# Shaping a minibinder for a phenylalanine among glutamates

A phenylalanine sits on a helix of the target, surrounded by glutamates and close to the start of the chain. The target is a putative DNA-binding domain-containing protein from Cyclobacteriaceae, possibly just one domain of it, and the binder is a 72-residue minibinder. All structures here are computed models, so every effect on binding is a prediction rather than a measurement.

Target sequence: MFLPIKNDDFIKELLKKEEGQTLDFKKTISDCYKIAKTLVAFANTSGGVIAIGISDQKKITGVDPEEEIFMIEKASREYCHPQIAYSIEVYEIDYLEEEQLDEEISIVLITVPKAQFKHYLKEKSGKLISYIRDKDESLPEINPS

Starting binder: QSPLEIFIEKAEDNYERFVEVVQWLLERYINARENGEYYYTFEEFIEALERAFERFVERFEDAYEEYLEQLQ

Computed backbone of the complex, before any changes:
């Protein structure tokens, strides 16, 4: 179990931001290989936050925190070389758009600091590919050093 | 790849994920109890398992609906 944080003001400010160099919104994590690209890209570029439980339209949809955290851990362990350092925050929301919710909903924030050394995505073939963050995209780096 | 093969692959991936989630939840619960983390109760562990199972069912149903759509 993860101890939740309640901070409505922080969530309101988060929803004002756009996806970009250091921020990515995800409704849920469905593919460990795909999210590993973003983990590597954040670590290699400027760091960043993945906010899970928020749709592309910035609607808070919520998630099961344990399952999303499992998916991030698996993505780092199996598809990132070296593994990604990150921190986890679980936010509980019981009041949305000035309305008390019947049940609390959760979102998960994964903070990836900029790494000192380059990280790589481990392709299923075993090949190591560096990824970088460019605006709101996580792209392979053609000439990694 | 046929619609049936796609569905079977998604169903297998879903089952594998569910098994891994259950194992991960169990390991976390056991580790928490061994470290004296009293807020990590058996009831909360069971609720987490129930949520994982509900997500497993939802993903299976979604994959099946996608399969039916591809047959049209």
């Amino acid at each position: 179990m993860f101890l939740p944080i309640k901070n409505d003001d922080f969530i309101k400010e988060l929803l004002k931001k756009e996806e970009g160099q250091t921020l990515d919104f995800k409704k849920t994590i469905s593919d460990c290989y795909k999210i590993a690209k973003t983990l590597v890209a954040f670590a290699n570029t400027s760091g960043g936050v993945i906010a899970i439980g928020i749709s592309d339209q910035k609607k808070i949809t919520g998630v099961d925190p344990e399952e999303e955290i499992f998916m991030i851990e698996k993505a780092s362990r199996e598809y990132c070389h070296p593994q990604i350092a990150y921190s986890i925050e679980v936010y509980e929301i019981d009041y949305l758009e000035e309305e008390q919710l019947d049940e609390e909903i959760s979102i998960v924030l994964i903070t990836v600091p900029k790494a000192q050394f380059k990280h790589y995505l481990k392709e299923k073939s075993g090949k190591l590919i560096s990824y970088i963050r460019d605006k709101d995209e996580s792209l392979p780096e053609i000439n990694p050093s | 790849q046929s619609p049936l093969e796609i569905f079977i692959e998604k169903a297998e991936d879903n089952y594998e994920r569910f098994v891994e989630v259950v194992q991960w939840l169990l390991e976390r619960y056991i580790n928490a109890r061994e470290n004296g983390e009293y807020y990590y109760t058996f009831e909360e562990f069971i609720e987490a398992l129930e949520r994982a199972f509900e997500r497993f069912v939802e993903r299976f149903e979604d994959a099946y609906e996608e399969y039916l759509e591809q047959l049209q």

That phenylalanine is the target's F70. The binder faces the site with two helices and the loop between them. Each round edits the parent, meaning the best design so far, and is compared with it. Edited positions always belong to the binder.

## The target's N-terminus and the binder's loop

Round 1 changes Y to F at position 39 and Y to E at position 40, where both loop tyrosines rest against the target's M1. The variant ranks lower. E40 still touches M1 and the binder's Y38 joins it, but F39 has no lasting contact and R28 leaves the target's F2. The tyrosines may help seat this end of the target, though their roles cannot be separated.

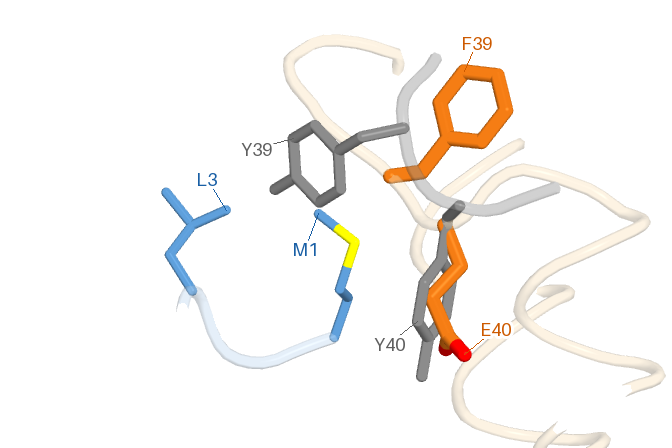
Y to F at position 39 and Y to E at position 40 beside target M1 and L3, with old side chains gray, new ones orange and target residues blue. The close-ups each come from a single predicted structure, whose polar contacts are dashed; some don't hold up in repeat predictions, and the text doesn't count them.

Round 2 makes R to E at position 28 and Y to L at position 39, replacing residues that touch target F2 and M1, respectively. Predicted affinity is lower. Neither newcomer holds a contact, and although the binder's R55 reaches target E67, several interactions elsewhere lapse. Adding negative charge near an acidic site is one plausible cost.

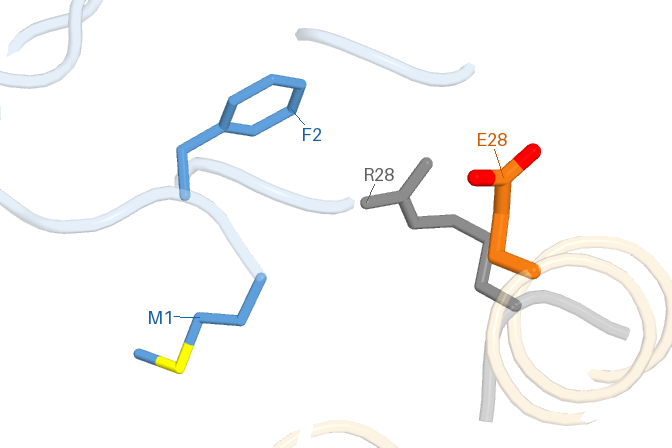
R to E at position 28, with target M1 and F2.

Round 3 tries R to A at position 28, which lies against target F2, and R to S at position 59, which forms a salt bridge with target E67. This design is inferior by the score. A28 only grazes M1, and S59 is too short to reach the target. New packing elsewhere apparently cannot repay the loss of the arginines.

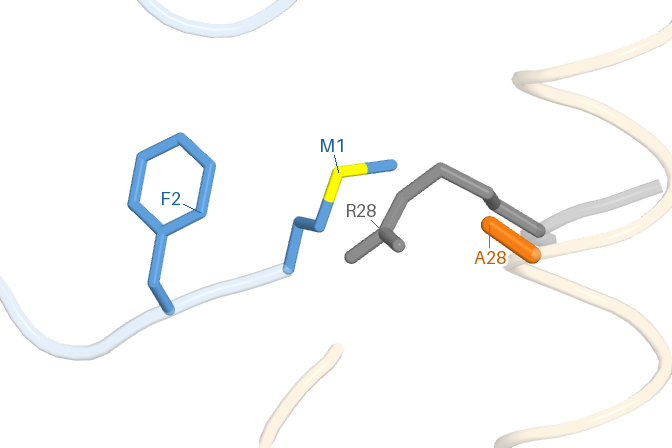
R to A at position 28, near target M1 and F2.

## The face of the target helix

In round 4 the edits are R to H at position 17 and E to P at position 20. R17 pairs with target E67, leans on M71 and hydrogen-bonds to the I29 backbone, while E20 touches F70 and pairs with K74. The result ranks lower. H17 hydrogen-bonds to E67 and both new residues touch F70, but the salt bridges are gone. Proline may also strain the binder's first helix.

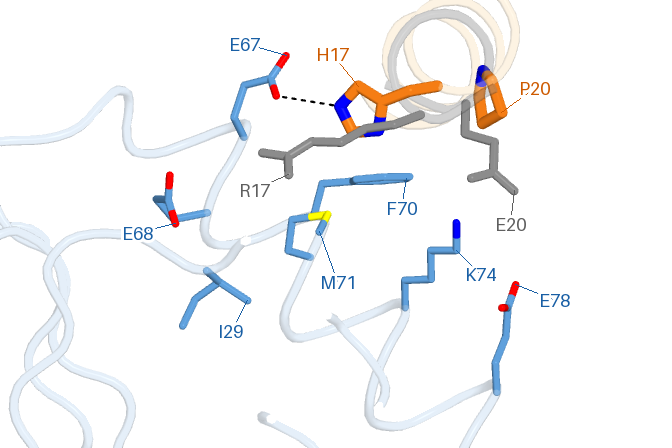
R to H at position 17 and E to P at position 20, with target residues including E67, F70, M71 and K74.

Round 5 brings A to S at position 48 and A to L at position 52 on the second helix. A48 just brushes target E66, and A52 brushes D64 and E67. Predicted affinity is about the same, and the parent stays. S48 gains a hydrogen bond to E66 and L52 hardly reaches E67, while the binder's V21 and R51 lose some packing. Gains and losses may cancel.

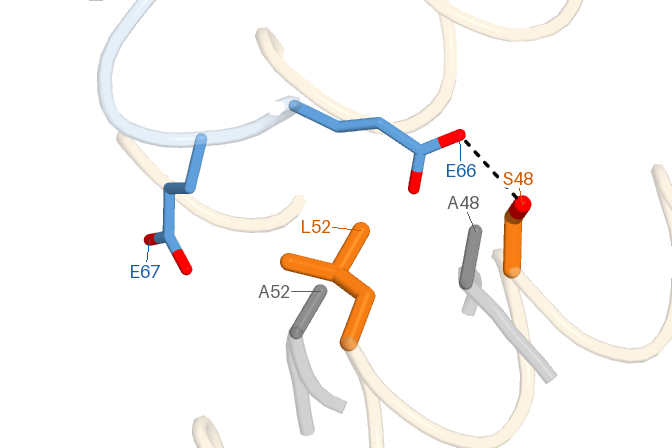
A to S at position 48 and A to L at position 52, beside target E66 and E67.

Round 6 combines E to S at position 20, the partner of target F70 and K74, with R to L at position 28, the partner of F2. The pair ranks below the parent. S20 keeps F70 and L28 settles on M1, but the K74 salt bridge disappears, as does the hydrogen bond from the binder's W24 to target E73. Those polar losses could explain the drop.

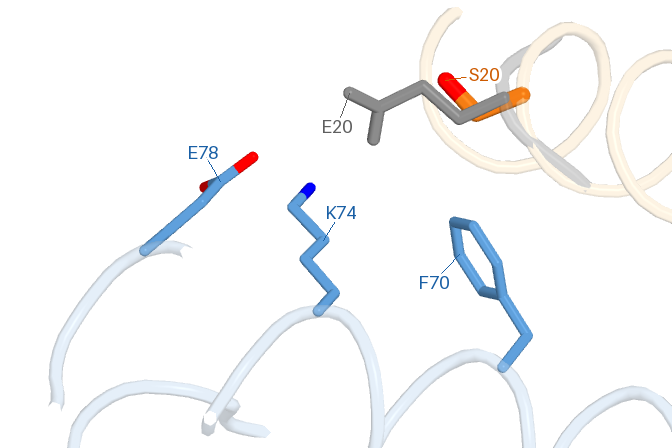
E to S at position 20, with target F70, K74 and E78.

Round 7 changes L to A at position 25, which packs against target E66, and E to M at position 44, which touches M1. Predicted affinity is far lower. The model finds no reliable placement for the binder, so new contacts cannot be read. Shrinking the leucine may remove support, but the methionine could also be responsible.

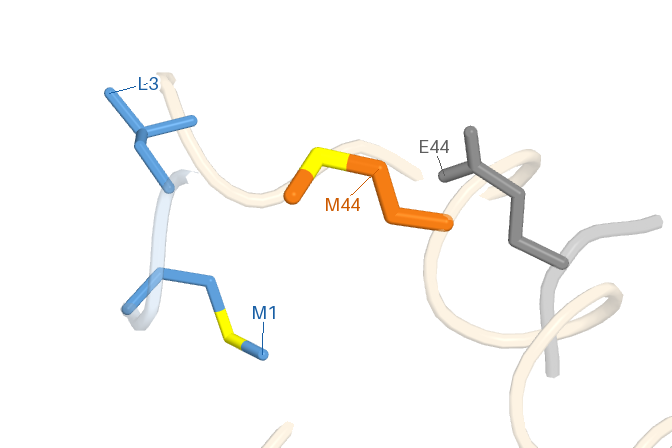
E to M at position 44, near target M1 and L3.

Round 8 makes W to Y at position 24 and E to D at position 44. W24 spreads over target E66, I69 and F70 and hydrogen-bonds to E73, while E44 touches M1. The variant is far inferior by the score, and its binding arrangement is uncertain. Tyrosine's smaller ring may be unable to cover the same patch.

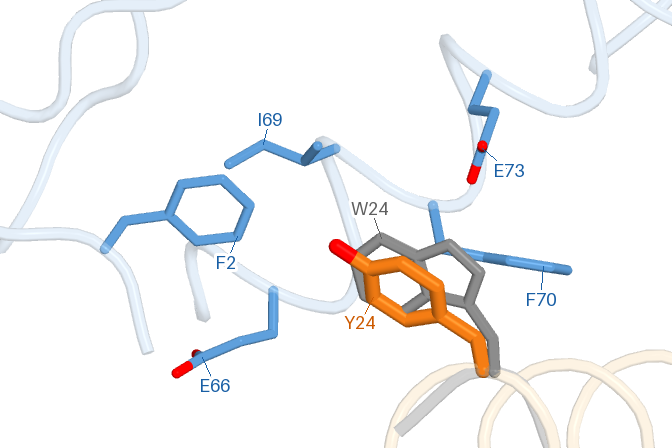
W to Y at position 24, overlaid on the parent's pose with target F2, E66, I69, F70 and E73.

Round 9 takes V to A at position 21, which nestles against target E67 and F70, and R to M at position 59, which pairs with E67. It ranks far lower, again without a trustworthy pose. Alanine offers less packing and methionine has no charge, so either edit could undermine the hold around E67.

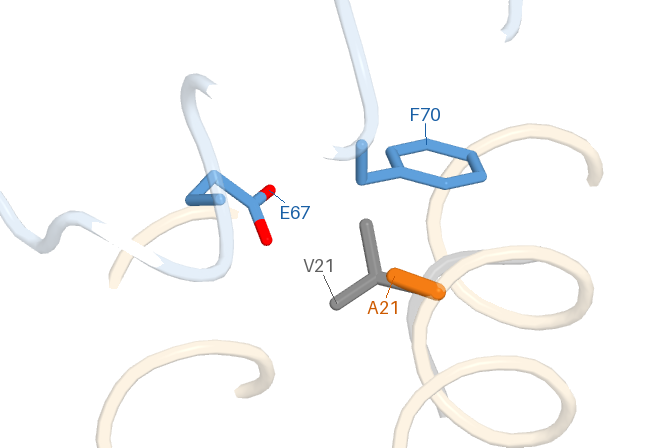
V to A at position 21, with target E67 and F70.

## From the N-terminus to the acidic patch

Round 10 tries R to Q at position 28 and E to D at position 44, whose side chains touch target F2 and M1, respectively. Predicted affinity is higher, and both edits enter the parent. Neither new residue keeps a steady contact. The binder's A48 now packs against target E66, while R51 loses its salt bridge to D64. These contacts do not explain the gain, but tolerance of D44 points to the tryptophan edit as the trouble in round 8.

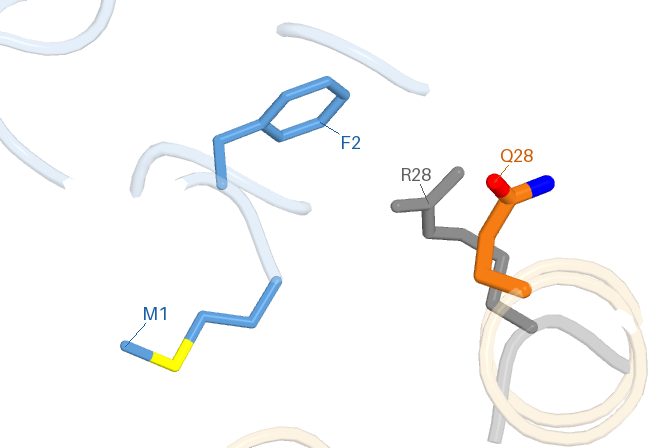
R to Q at position 28, beside target M1 and F2.

Round 11 pairs W to Y at position 24, which covers target E66, I69 and F70, with A to H at position 48, which touches E66. The design falls far below the new parent in rank. No dependable pose emerges, and the repeat adds to the suspicion that tyrosine cannot fill tryptophan's place.

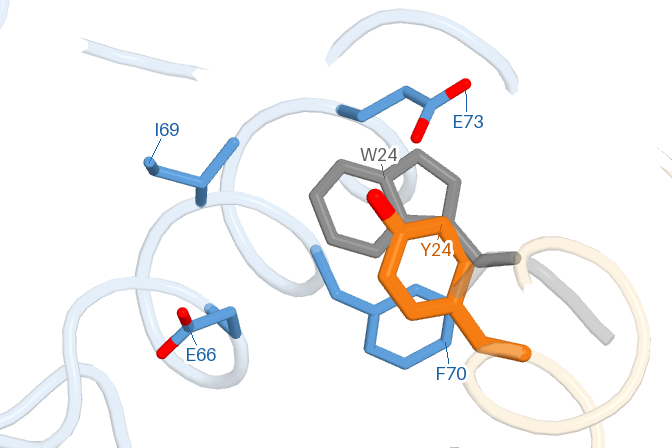
W to Y at position 24, with target E66, I69, F70 and E73.

Round 12 makes R to N at position 51 and R to K at position 55. R51 lies against target D64 and pairs with E66, while R55 pairs with D64. Predicted affinity is much lower. N51 still touches D64, K55 merely skims D64 and E67, and the binder's R17 loses its packing on E67. Losing both salt bridges probably leaves this acidic patch poorly matched.

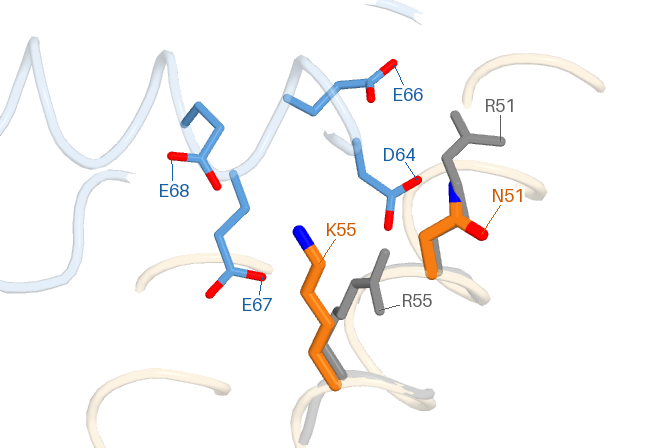
R to N at position 51 and R to K at position 55, facing target D64, E66, E67 and E68.

Round 13 introduces E to K at position 47, which has no regular target partner, and A to H at position 48, which touches target E66. The variant is inferior by the score. K47 finds no partner either, and H48 keeps the E66 contact, but the binder's R51 and R55 lose their salt bridges. The added lysine may disturb these nearby arginines.

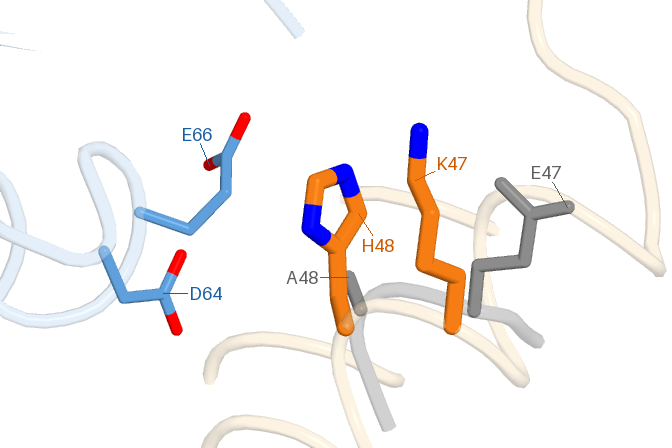
E to K at position 47 and A to H at position 48, with target D64 and E66.

## Charged partners along the target helix

Round 14 changes R to N at position 17 and R to K at position 59. Both arginines pair with target E67, and R17 also packs against M71. This ranks far lower. K59 preserves its salt bridge and the binder's R51 and R55 gain new ones, yet N17 makes only glancing contacts. That suggests position 17 needs arginine's reach and charge.

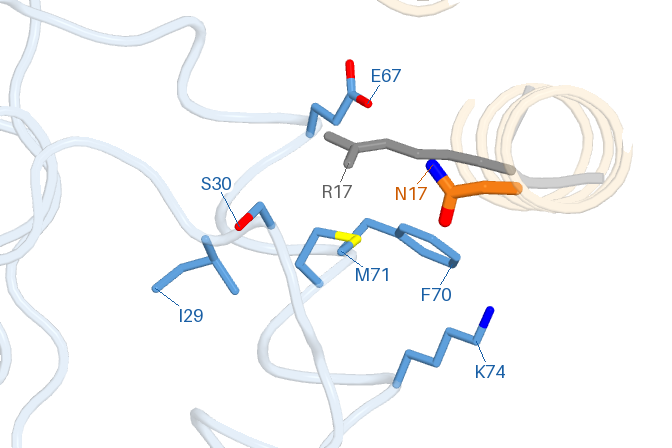
R to N at position 17, with target residues including E67, F70, M71 and K74.

Round 15 tries E to I at position 20, which touches target F70 and pairs with K74, and R to N at position 51, which touches D64 and pairs with E66. Predicted affinity is lower. I20 packs against F70 and K74, N51 loses contact, and the binder shifts. Its E9 and D13 now pair with target K34, while V21, W24 and L25 lose packing. The original salt bridges may help keep the helices in register.

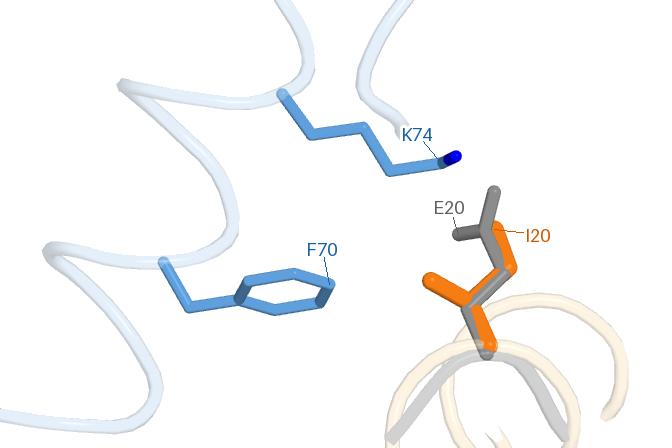
E to I at position 20, with the two binders overlaid beside target F70 and K74.

Round 16 combines A to H at position 48, against target E66, with R to K at position 55, paired with target D64. The design is superior by the score, and both edits are carried forward. H48 spans F2 and E66. K55 scarcely contacts the target, but the binder's R51 regains its D64 salt bridge. Linking the target's N-terminus and helix may help, although both edits also appeared in lower-ranked pairs and neither earns the credit alone.

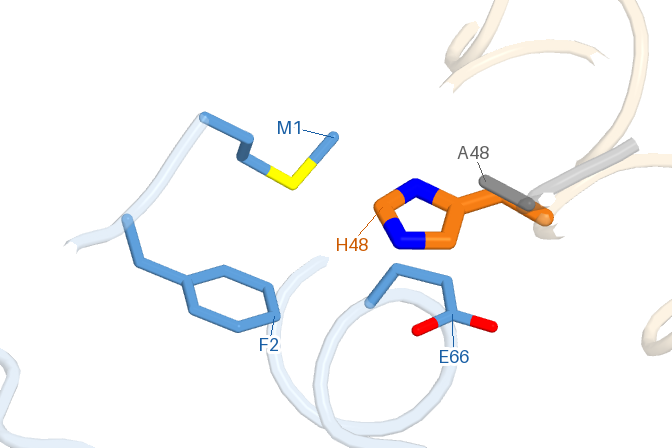
A to H at position 48, with target M1, F2 and E66.

Round 17 makes W to Y at position 24, now touching target M1, E66, I69 and F70, and D to E at position 62, which has no stable target contact. Predicted affinity is far lower. Y24 retains only F70, and E62 remains unengaged. The binder's R17 gains polar contacts, but Y39 leaves target L3 and R51 loses its E66 salt bridge. The smaller ring is again the likely cause.

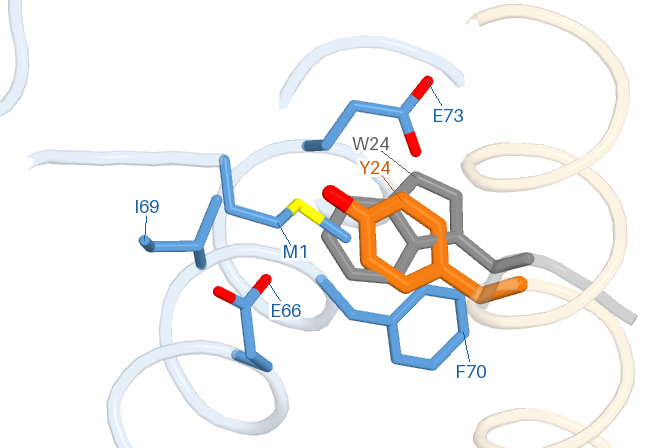
W to Y at position 24, with target M1, E66, I69, F70 and E73.

## What this target wants

The best design comes from round 16 and carries Q28, D44, H48 and K55. It ranks far higher than the start, and its interface is modelled with confidence.

Final binder: QSPLEIFIEKAEDNYERFVEVVQWLLEQYINARENGEYYYTFEDFIEHLERAFEKFVERFEDAYEEYLEQLQ

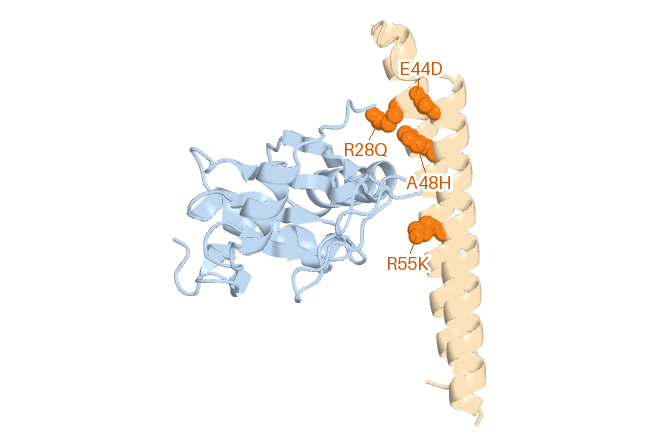
The final complex, with the target pale blue, the binder pale orange and side chains that differ from the start as orange spheres.

Because edits came in pairs, the lessons for single positions are inferences. The predictions favor a broad aromatic ring at binder position 24, where tryptophan covers target M1, E66, I69 and F70, flanked by hydrophobic V21 and L25. They also favor matched charges: binder R17 and R59 for target E67, R51 for D64 and E66, and E20 for K74.

At the target's N-terminus, the preferred arrangement uses the binder's loop tyrosines Y39 and Y40, a neutral Q28 that touches M1 in the final model, and H48 between F2 and E66. Q28 is favored together with D44, and H48 together with K55.

The predictions argue against tyrosine at binder position 24, alanine at 21 or 25, and short or uncharged replacements at 17 and 51. Removing the acid at 20 or the positive charge at 59 also looks unfavorable.